The starting design is a 68-residue helical minibinder that lays its second and third helices against an archaeal methylmalonyl-CoA epimerase, covering a stretch of the enzyme's strands and the loops and helices around them. All structures and outcomes here are computed by a prediction model, and real binding may differ.

Target sequence: MTNGTVNHIGIATLSLDKSEELWSKLGFSPSVDQINQEQGVKIRYMEGMGRTRIELLEPIDEESPVGRFIESSGPGVQQIAVNVADIKSTISELTEIGVRMVSDDPIIGSEGHRIAFIHPSSAGGVLIELVESSK

Starting binder sequence: PNEAREELRRQLQEFADRHSSQGDDVVKNIVRFFEREYLSDDVTDVTEEEFRDAIDLLDTIDFILRRS

Modelled complex:
Amino acid sequence: MTNGTVNHIGIATLSLDKSEELWSKLGFSPSVDQINQEQGVKIRYMEGMGRTRIELLEPIDEESPVGRFIESSGPGVQQIAVNVADIKSTISELTEIGVRMVSDDPIIGSEGHRIAFIHPSSAGGVLIELVESSK
Amino acid sequence: PNEAREELRRQLQEFADRHSSQGDDVVKNIVRFFEREYLSDDVTDVTEEEFRDAIDLLDTIDFILRRS
């Protein structure tokens, strides 16, 4: 078993400001908003004392990917990213016990880390991203 | 179900085209997963809802891959 640490939790919301109210009361602090016009999303990270980030995702328009997620599934957890030390070994172990992997080889993500995806049917309906970390 | 199936096929082709410049076996593995699980000729019991769920999943994965 790898060390169970969470990189971030992506949460689709209709309102960053409204969602922030809860996370602030729980002791998290907001980051500066990041706007991705190509993907039509506004992102606000809520950061606490630990390394896990809460990634709040507000659609700029209803036809963006996050807007479509909310339309089909409602607001909620879009995905959870879990840190793993050895992604190939992790993929192999998960496959061996019947976990449904969307990809059986890791891909290089935008930040240069190897990543892979677990199909939501193996994770109670939540898309899991595995992120290989050096630690 | 035929409309949702064809929509998934179309969106999967767009996904493959969008990422083809990477020349990456992993993008092909993701495409192969959707083809095998939803689109191959011996898969005959996928519901319209399941096709819609697959479309949403692909959309989310694409978002994650392109976010930077």

The binder's third helix supplies most of the contacts. Its Leu57, Thr60, Ile61, Phe63, Ile64 and Leu65 form a largely nonpolar face, while Asp59, Arg66 and Arg67 pair with target Arg68, Glu38 and Glu55, respectively. From the second helix, Phe33 and Glu37 meet the target loop around Arg100, and Val26 touches target Ile107. Each trial mutates the best design so far, called the parent, and is judged against it.

The first trial, I30K, is computed to be unfavorable. Ile30, on the second helix, only grazes target Val102 and Ser103. The lysine settles against target Ile107, but binder Val26 loses its own contact with that residue, and binder Leu65 parts from target Phe117. A charged side chain here may disturb the nonpolar packing around it.

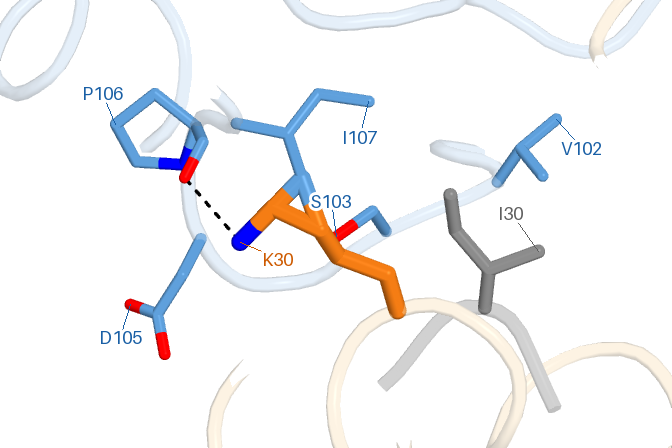
I30K near target Val102, Ser103 and Ile107, with the old side chain in gray, the new one in orange and target residues in blue. Only one of the repeated predictions is pictured each time, with dashes for its possible hydrogen bonds; some don't hold up in repeat predictions, and the text doesn't count them.

F33S and I61K together come out far behind in the prediction. In the parent, Phe33 lies across target Arg100, Met101, Val102 and His119, and Ile61 meets target Val102 and Phe117. The variant cannot be placed reliably on the target. Removing an aromatic ring and putting a charge into a nonpolar patch could each be costly, and this trial does not separate them.

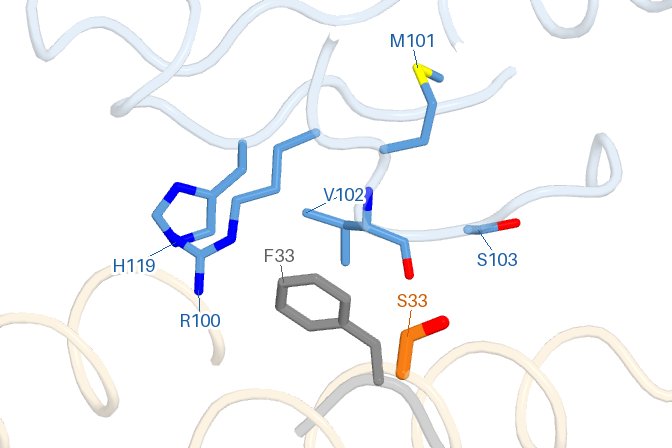
F33S laid onto the parent's pose, beside target Arg100, Met101, Val102 and His119.

Pairing V26S with N29L is computed to be favorable. Ser26 keeps the valine's contact with target Ile107 and adds a hydrogen bond to the backbone of target Ile108. Asn29 only skims the target loop from Val102 to Asp105, whereas leucine rests against Asp105 and Ile107. The new hydrogen bond, the fuller packing or both may account for the gain. This double mutant becomes the parent.

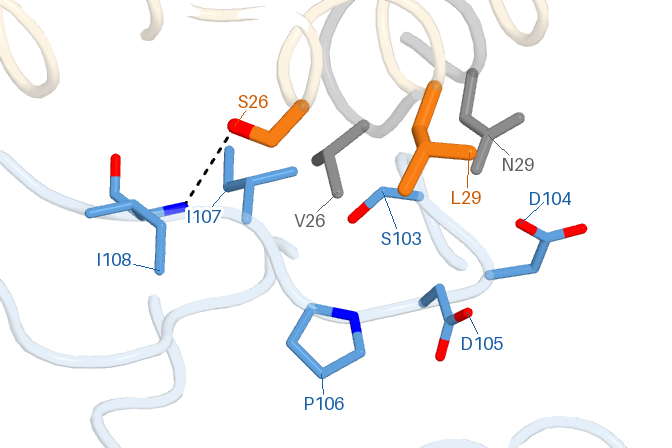
V26S and N29L along the target segment from Ser103 to Ile108.

The variant with E37Q and D59L comes out behind. Gln37 replaces a salt bridge to target Arg100 with a hydrogen bond, and Leu59 touches target Pro65 and Arg68 without the aspartate's charge pairing. Binder Asp56 picks up a salt bridge to that arginine, while binder Phe63 loses contact with target Gln78. Neutralizing acids that face arginines is a plausible cost, though the share of each mutation is unknown.

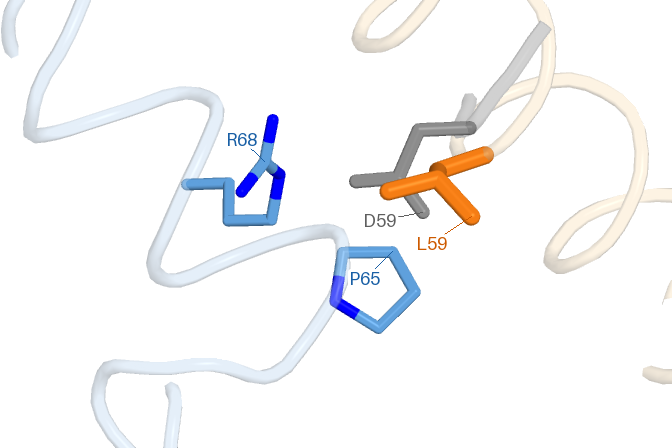
D59L, one mutation of the pair, with target Pro65 and Arg68.

I30R combined with R67Y is computed to be strongly unfavorable. In the present parent, Ile30 sits among target Val102, Ile107 and Phe117. Arginine instead lies against target Ser103 and Ile107, and the hydrogen bond from binder Ser26 disappears. Tyr67 meets target Asn36, giving up Arg67's contacts with target Ile43, Glu55 and Ser110. The result echoes the earlier lysine at position 30, but the tyrosine may also contribute.

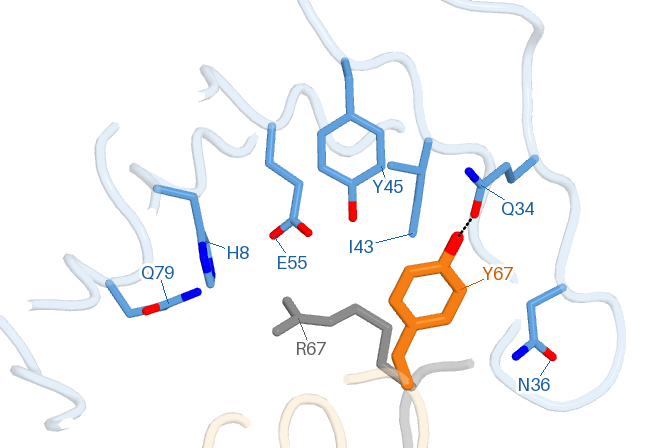
R67Y among target residues including Asn36, Ile43 and Glu55.

D59L on its own comes out behind in the prediction. Leucine still touches target Arg68, but the salt bridge and the contact with target Pro65 are gone, as is the hydrogen bond from binder Tyr38 to target His119. With binder Glu37 intact, this trial shows that the mutation at 59 is enough to set the design back, probably because a hydrocarbon cannot complement the arginine's charge.

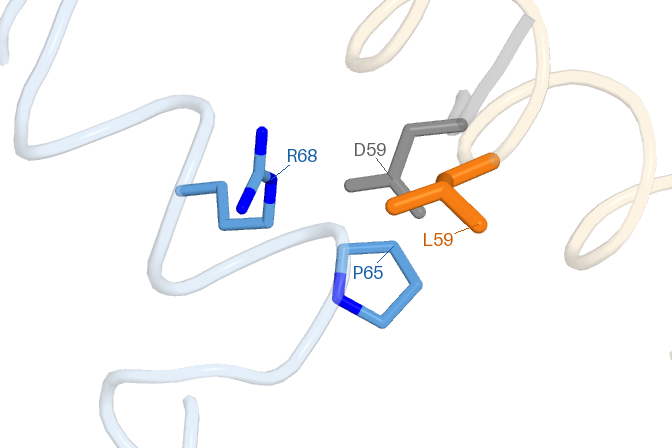
The single mutation D59L beside target Pro65 and Arg68.

L57Y is computed to be unfavorable by a wide margin. The binder's Leu57 nestles against target His119, Pro120 and Leu127, and with tyrosine there the prediction finds no dependable arrangement of the complex. The larger ring and its hydroxyl may be hard to accommodate in a site that suits leucine.

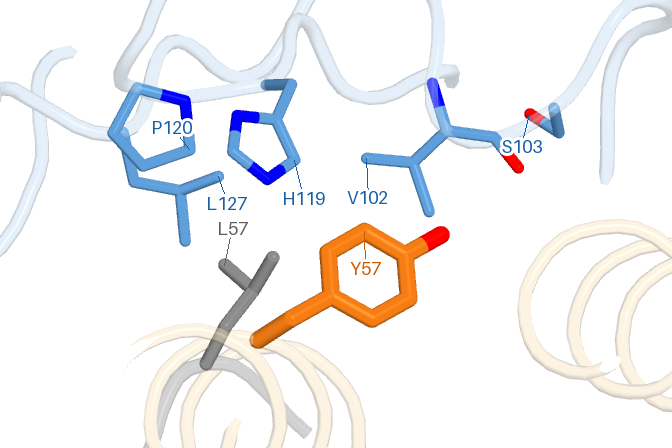
L57Y superimposed on the parent's pose, near target His119, Pro120 and Leu127.

With F63L, the design comes out behind. Phe63 spans a broad patch formed by the target's Gln39, Val41, Leu57, Pro65, Val66 and Gln78, of which the new leucine reaches only Gln39. Nonpolar character alone seems insufficient here, since the smaller side chain cannot cover the surface that the ring does.

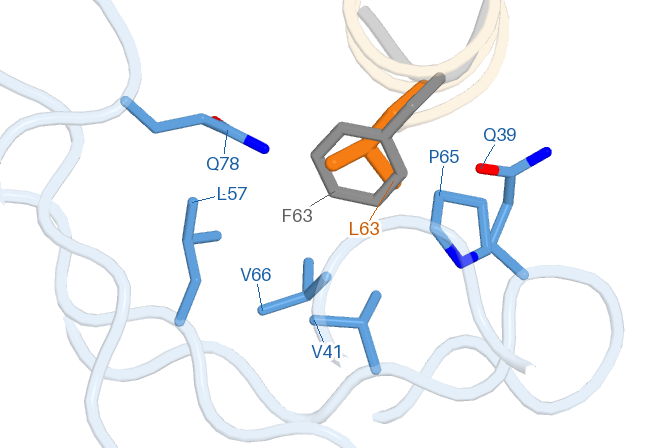
F63L with target Gln39, Val41, Leu57, Pro65, Val66 and Gln78.

I64L is computed to be neutral. Leucine lies against target Gln79 and Phe117 just as isoleucine does, suggesting that this site accepts either branching pattern in an aliphatic side chain of this size. The parent keeps Ile64.

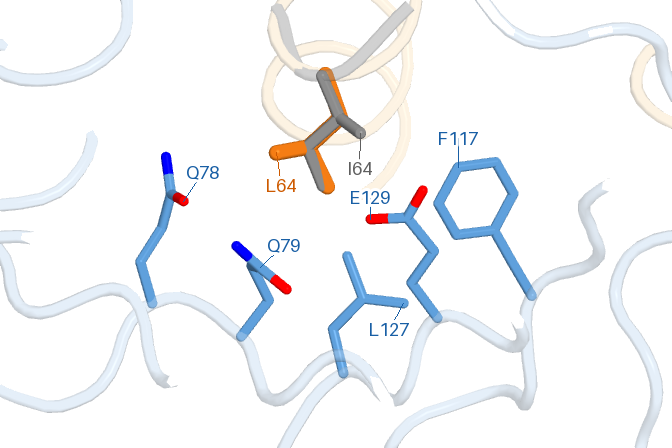
I64L near target Gln79, Phe117 and their neighbors.

R67T comes out ahead in the prediction. Arg67 leans on target Ile43, forms a salt bridge with target Glu55 and makes a backbone hydrogen bond to target Ser110, whereas threonine merely brushes target Asn36 and Gln39. These contacts do not explain the gain. In general, though, a salt bridge need not repay the cost of desolvating and immobilizing a long, charged side chain. Thr67 is carried forward.

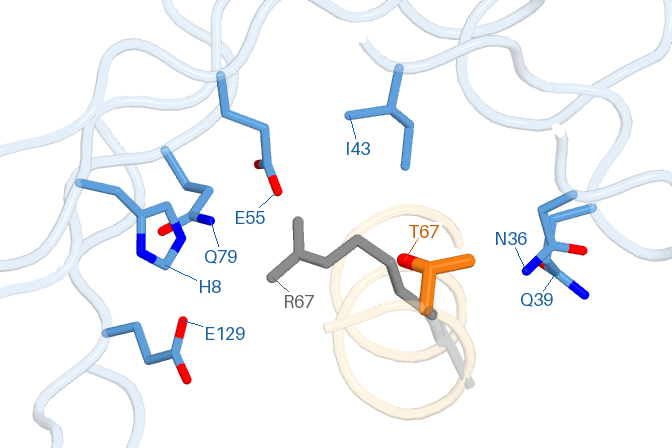
R67T with target Asn36, Gln39, Ile43 and Glu55.

Together, L29E and L57V are computed to be strongly unfavorable. Leu29 rests on target Ser103 and Asp105 in this parent, and glutamate brings a negative charge close to that aspartate. Val57 retains target Pro120 but loses His119 and Leu127. Binder Ser26 also shifts its hydrogen bond from the backbone of target Ile108 to that of Pro106. Charge repulsion and an underfilled site are both plausible causes.

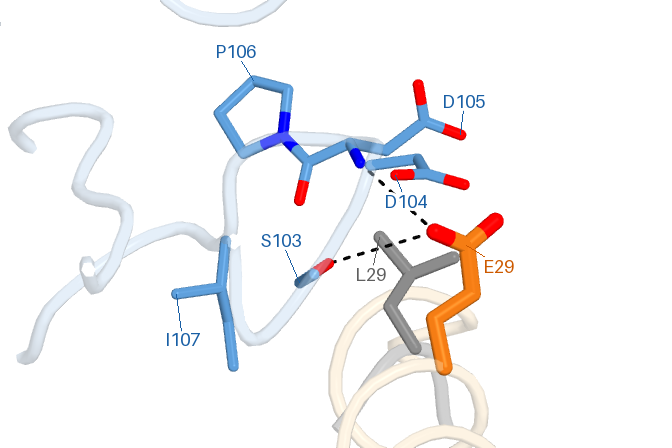
L29E beside the target segment from Ser103 to Ile107.

The I64H variant comes out far behind. Histidine preserves the isoleucine's contacts with target Gln79 and Phe117, reaches target Gln78, and hydrogen bonds to both glutamines. More contacts therefore need not mean a better design. Since leucine is tolerated here, the polarity or shape of the imidazole may cost more than its hydrogen bonds return.

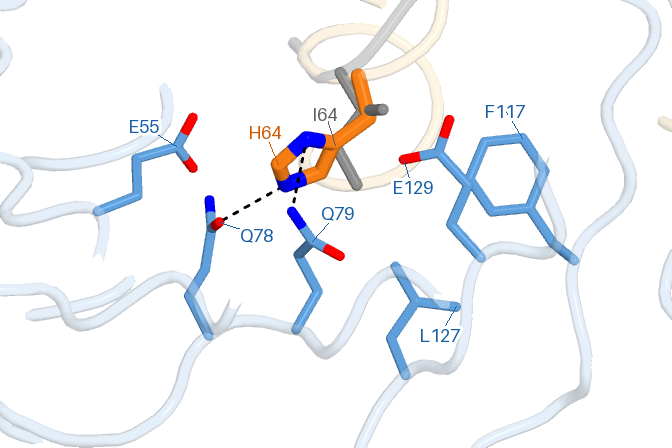
I64H among target residues including Gln78, Gln79 and Phe117.

S68H comes out level with the parent. The binder's terminal residue keeps its backbone hydrogen bond to target Ser110, and histidine adds a hydrogen bond to target Glu55. Such a bond may be worth little at a chain end, where mobility and competition from water tend to be high. Ser68 stays.

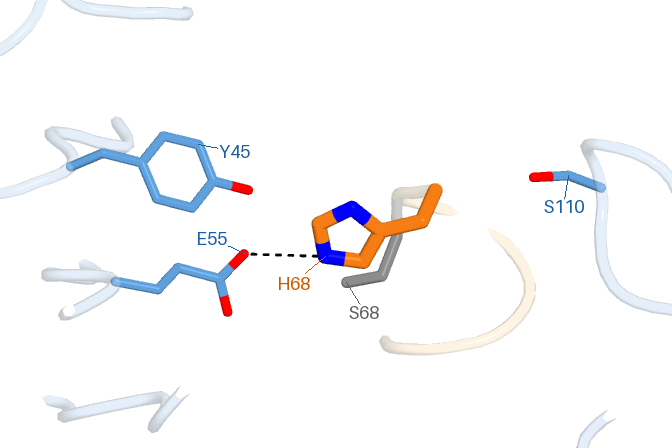
S68H with target Tyr45, Glu55 and Ser110.

I61Y is computed to be highly unfavorable. Ile61 sits against target Phe117 in the parent, while the tyrosine variant yields no trustworthy placement whose contacts could be examined. A reasonable inference is that the middle of the binding face has little room for a long ring with a polar tip.

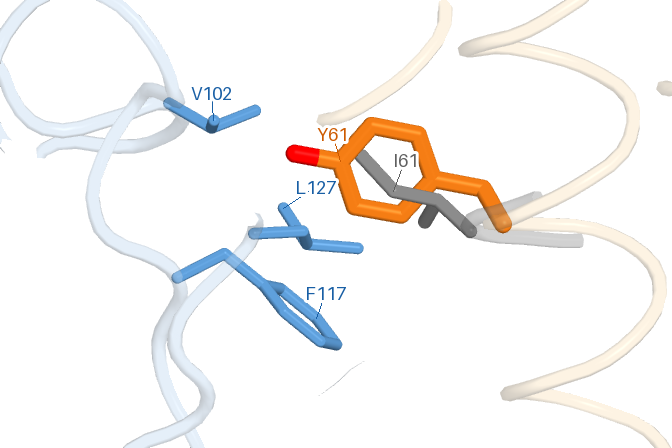
I61Y laid onto the parent's pose, with target Val102, Phe117 and Leu127.

R18Y, on the first helix, is computed to be favorable. Arg18 has no lasting contact with the target, and tyrosine only just reaches target Glu38, while binder Arg66 loses its salt bridge to that glutamate. The contacts offer no clear explanation, and the benefit could lie within the binder itself. Tyr18 joins the parent.

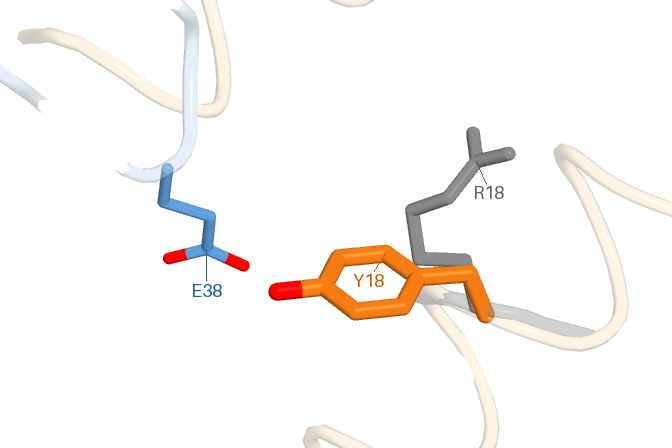
R18Y and target Glu38.

L57F comes out behind in the prediction. Phenylalanine keeps the leucine's contacts with target His119, Pro120 and Leu127 and extends to target Val102, which binder Ile61 no longer touches. New contacts from binder Leu29 to target Ser103 and from binder Ile64 to target Leu127 do not make up the difference. As with tyrosine, the ring may be too bulky, although the penalty is milder without the hydroxyl.

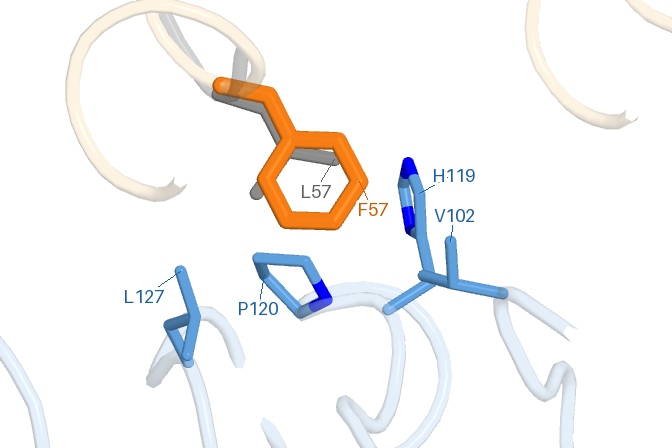
L57F with target Val102, His119, Pro120 and Leu127.

The combination of F33L and D59W is computed to be strongly unfavorable. Leu33 touches target Val102 and Ser103 but loses the ring's contacts with Arg100, Met101 and His119. Trp59 lies against target Arg68 in place of the salt bridge, and a new charge pair between binder Arg36 and target Asp104 does not compensate. Replacing Asp59 is already costly with leucine, so the loss cannot be assigned to position 33 alone.

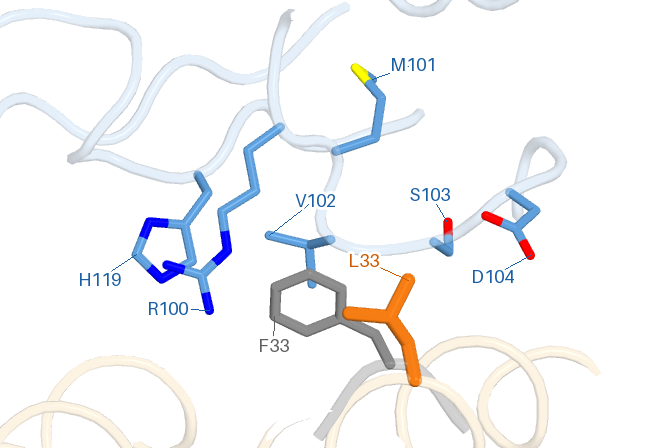
F33L beside the target loop from Arg100 to Asp104 and target His119.

D56G is computed to be roughly neutral. Asp56, on the binder's third helix, hydrogen bonds to target Ser72, whereas glycine makes no persistent contact with the target. That bond appears to contribute little, perhaps because water can satisfy both partners about as well. The parent retains Asp56.

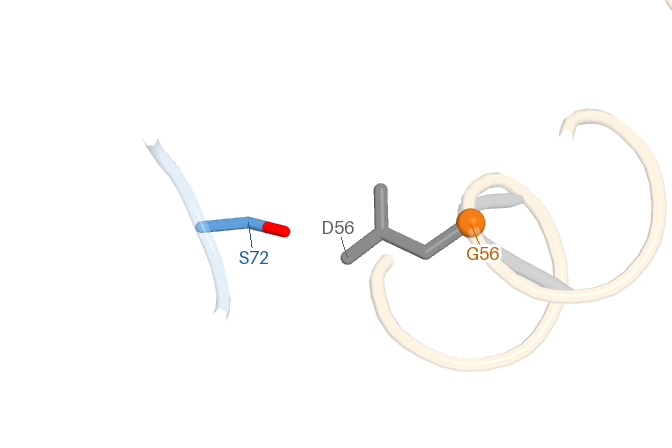
D56G and target Ser72.

F33E with L65W comes out far behind. Glu33 exchanges the phenylalanine's broad packing for a contact with target Ser103 and sits near the like charge of target Asp104. Trp65 moves from the leucine's partner, target Phe117, to target Ile107, Gly109 and Ser110, with a backbone hydrogen bond to the serine. Binder Tyr38 also loses its bond to target His119. Lost packing and repulsion may both matter, and neither mutation is tested alone.

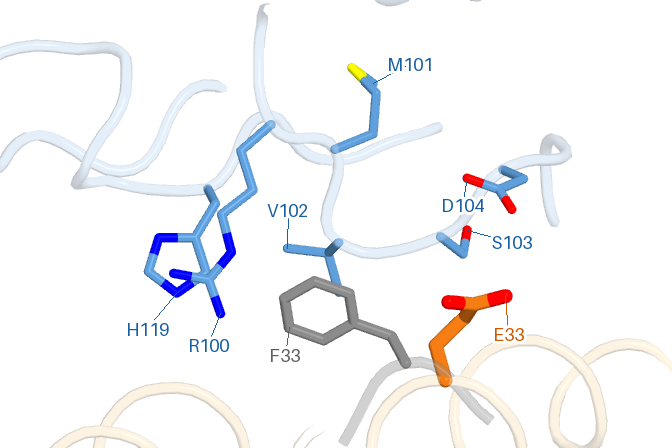
F33E with target Arg100 through Asp104 and His119.

The best design overall carries R18Y, V26S, N29L and R67T. It comes out far ahead of the starting design, and its interface is predicted with confidence.

Final binder sequence: PNEAREELRRQLQEFADYHSSQGDDSVKLIVRFFEREYLSDDVTDVTEEEFRDAIDLLDTIDFILRTS

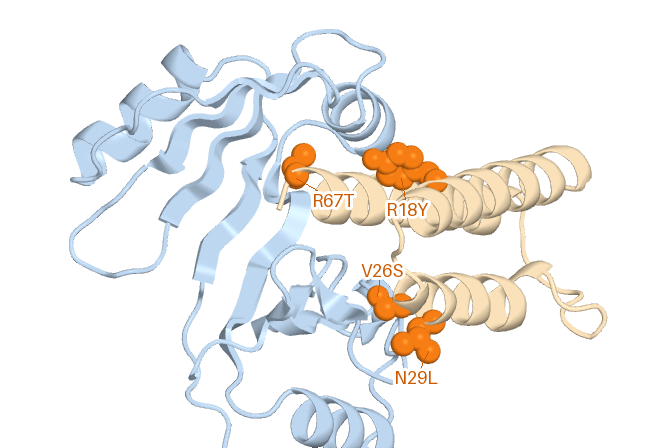
The final complex, with the target in pale blue, the binder in pale orange and the side chains that differ from the start as orange spheres.

Against this target, the predictions favor a closely fitted nonpolar face on the binder's third helix. That means leucine at 57 against target His119, Pro120 and Leu127, isoleucine at 61 against target Val102 and Phe117, phenylalanine at 63 across the patch around target Val41 and Val66, and isoleucine or leucine at 64. On the second helix, Ile30 and Phe33 extend this face, though the evidence for Phe33 comes only from paired mutations. Ser26 and Leu29 are favored as a pair along the target segment from Asp105 to Ile108.

Among the other binder positions, the predictions prefer aspartate at 59 opposite target Arg68, and they prefer threonine at 67 and tyrosine at 18 to arginine, for reasons the contacts leave open. Positions 56 and 68 tolerate the changes tried. The predictions disfavor aromatic rings at 57 or 61, a smaller side chain at 63, histidine at 64 and positive charge at 30, and probably also acids at 29 or 33, where the target already presents Asp104 and Asp105.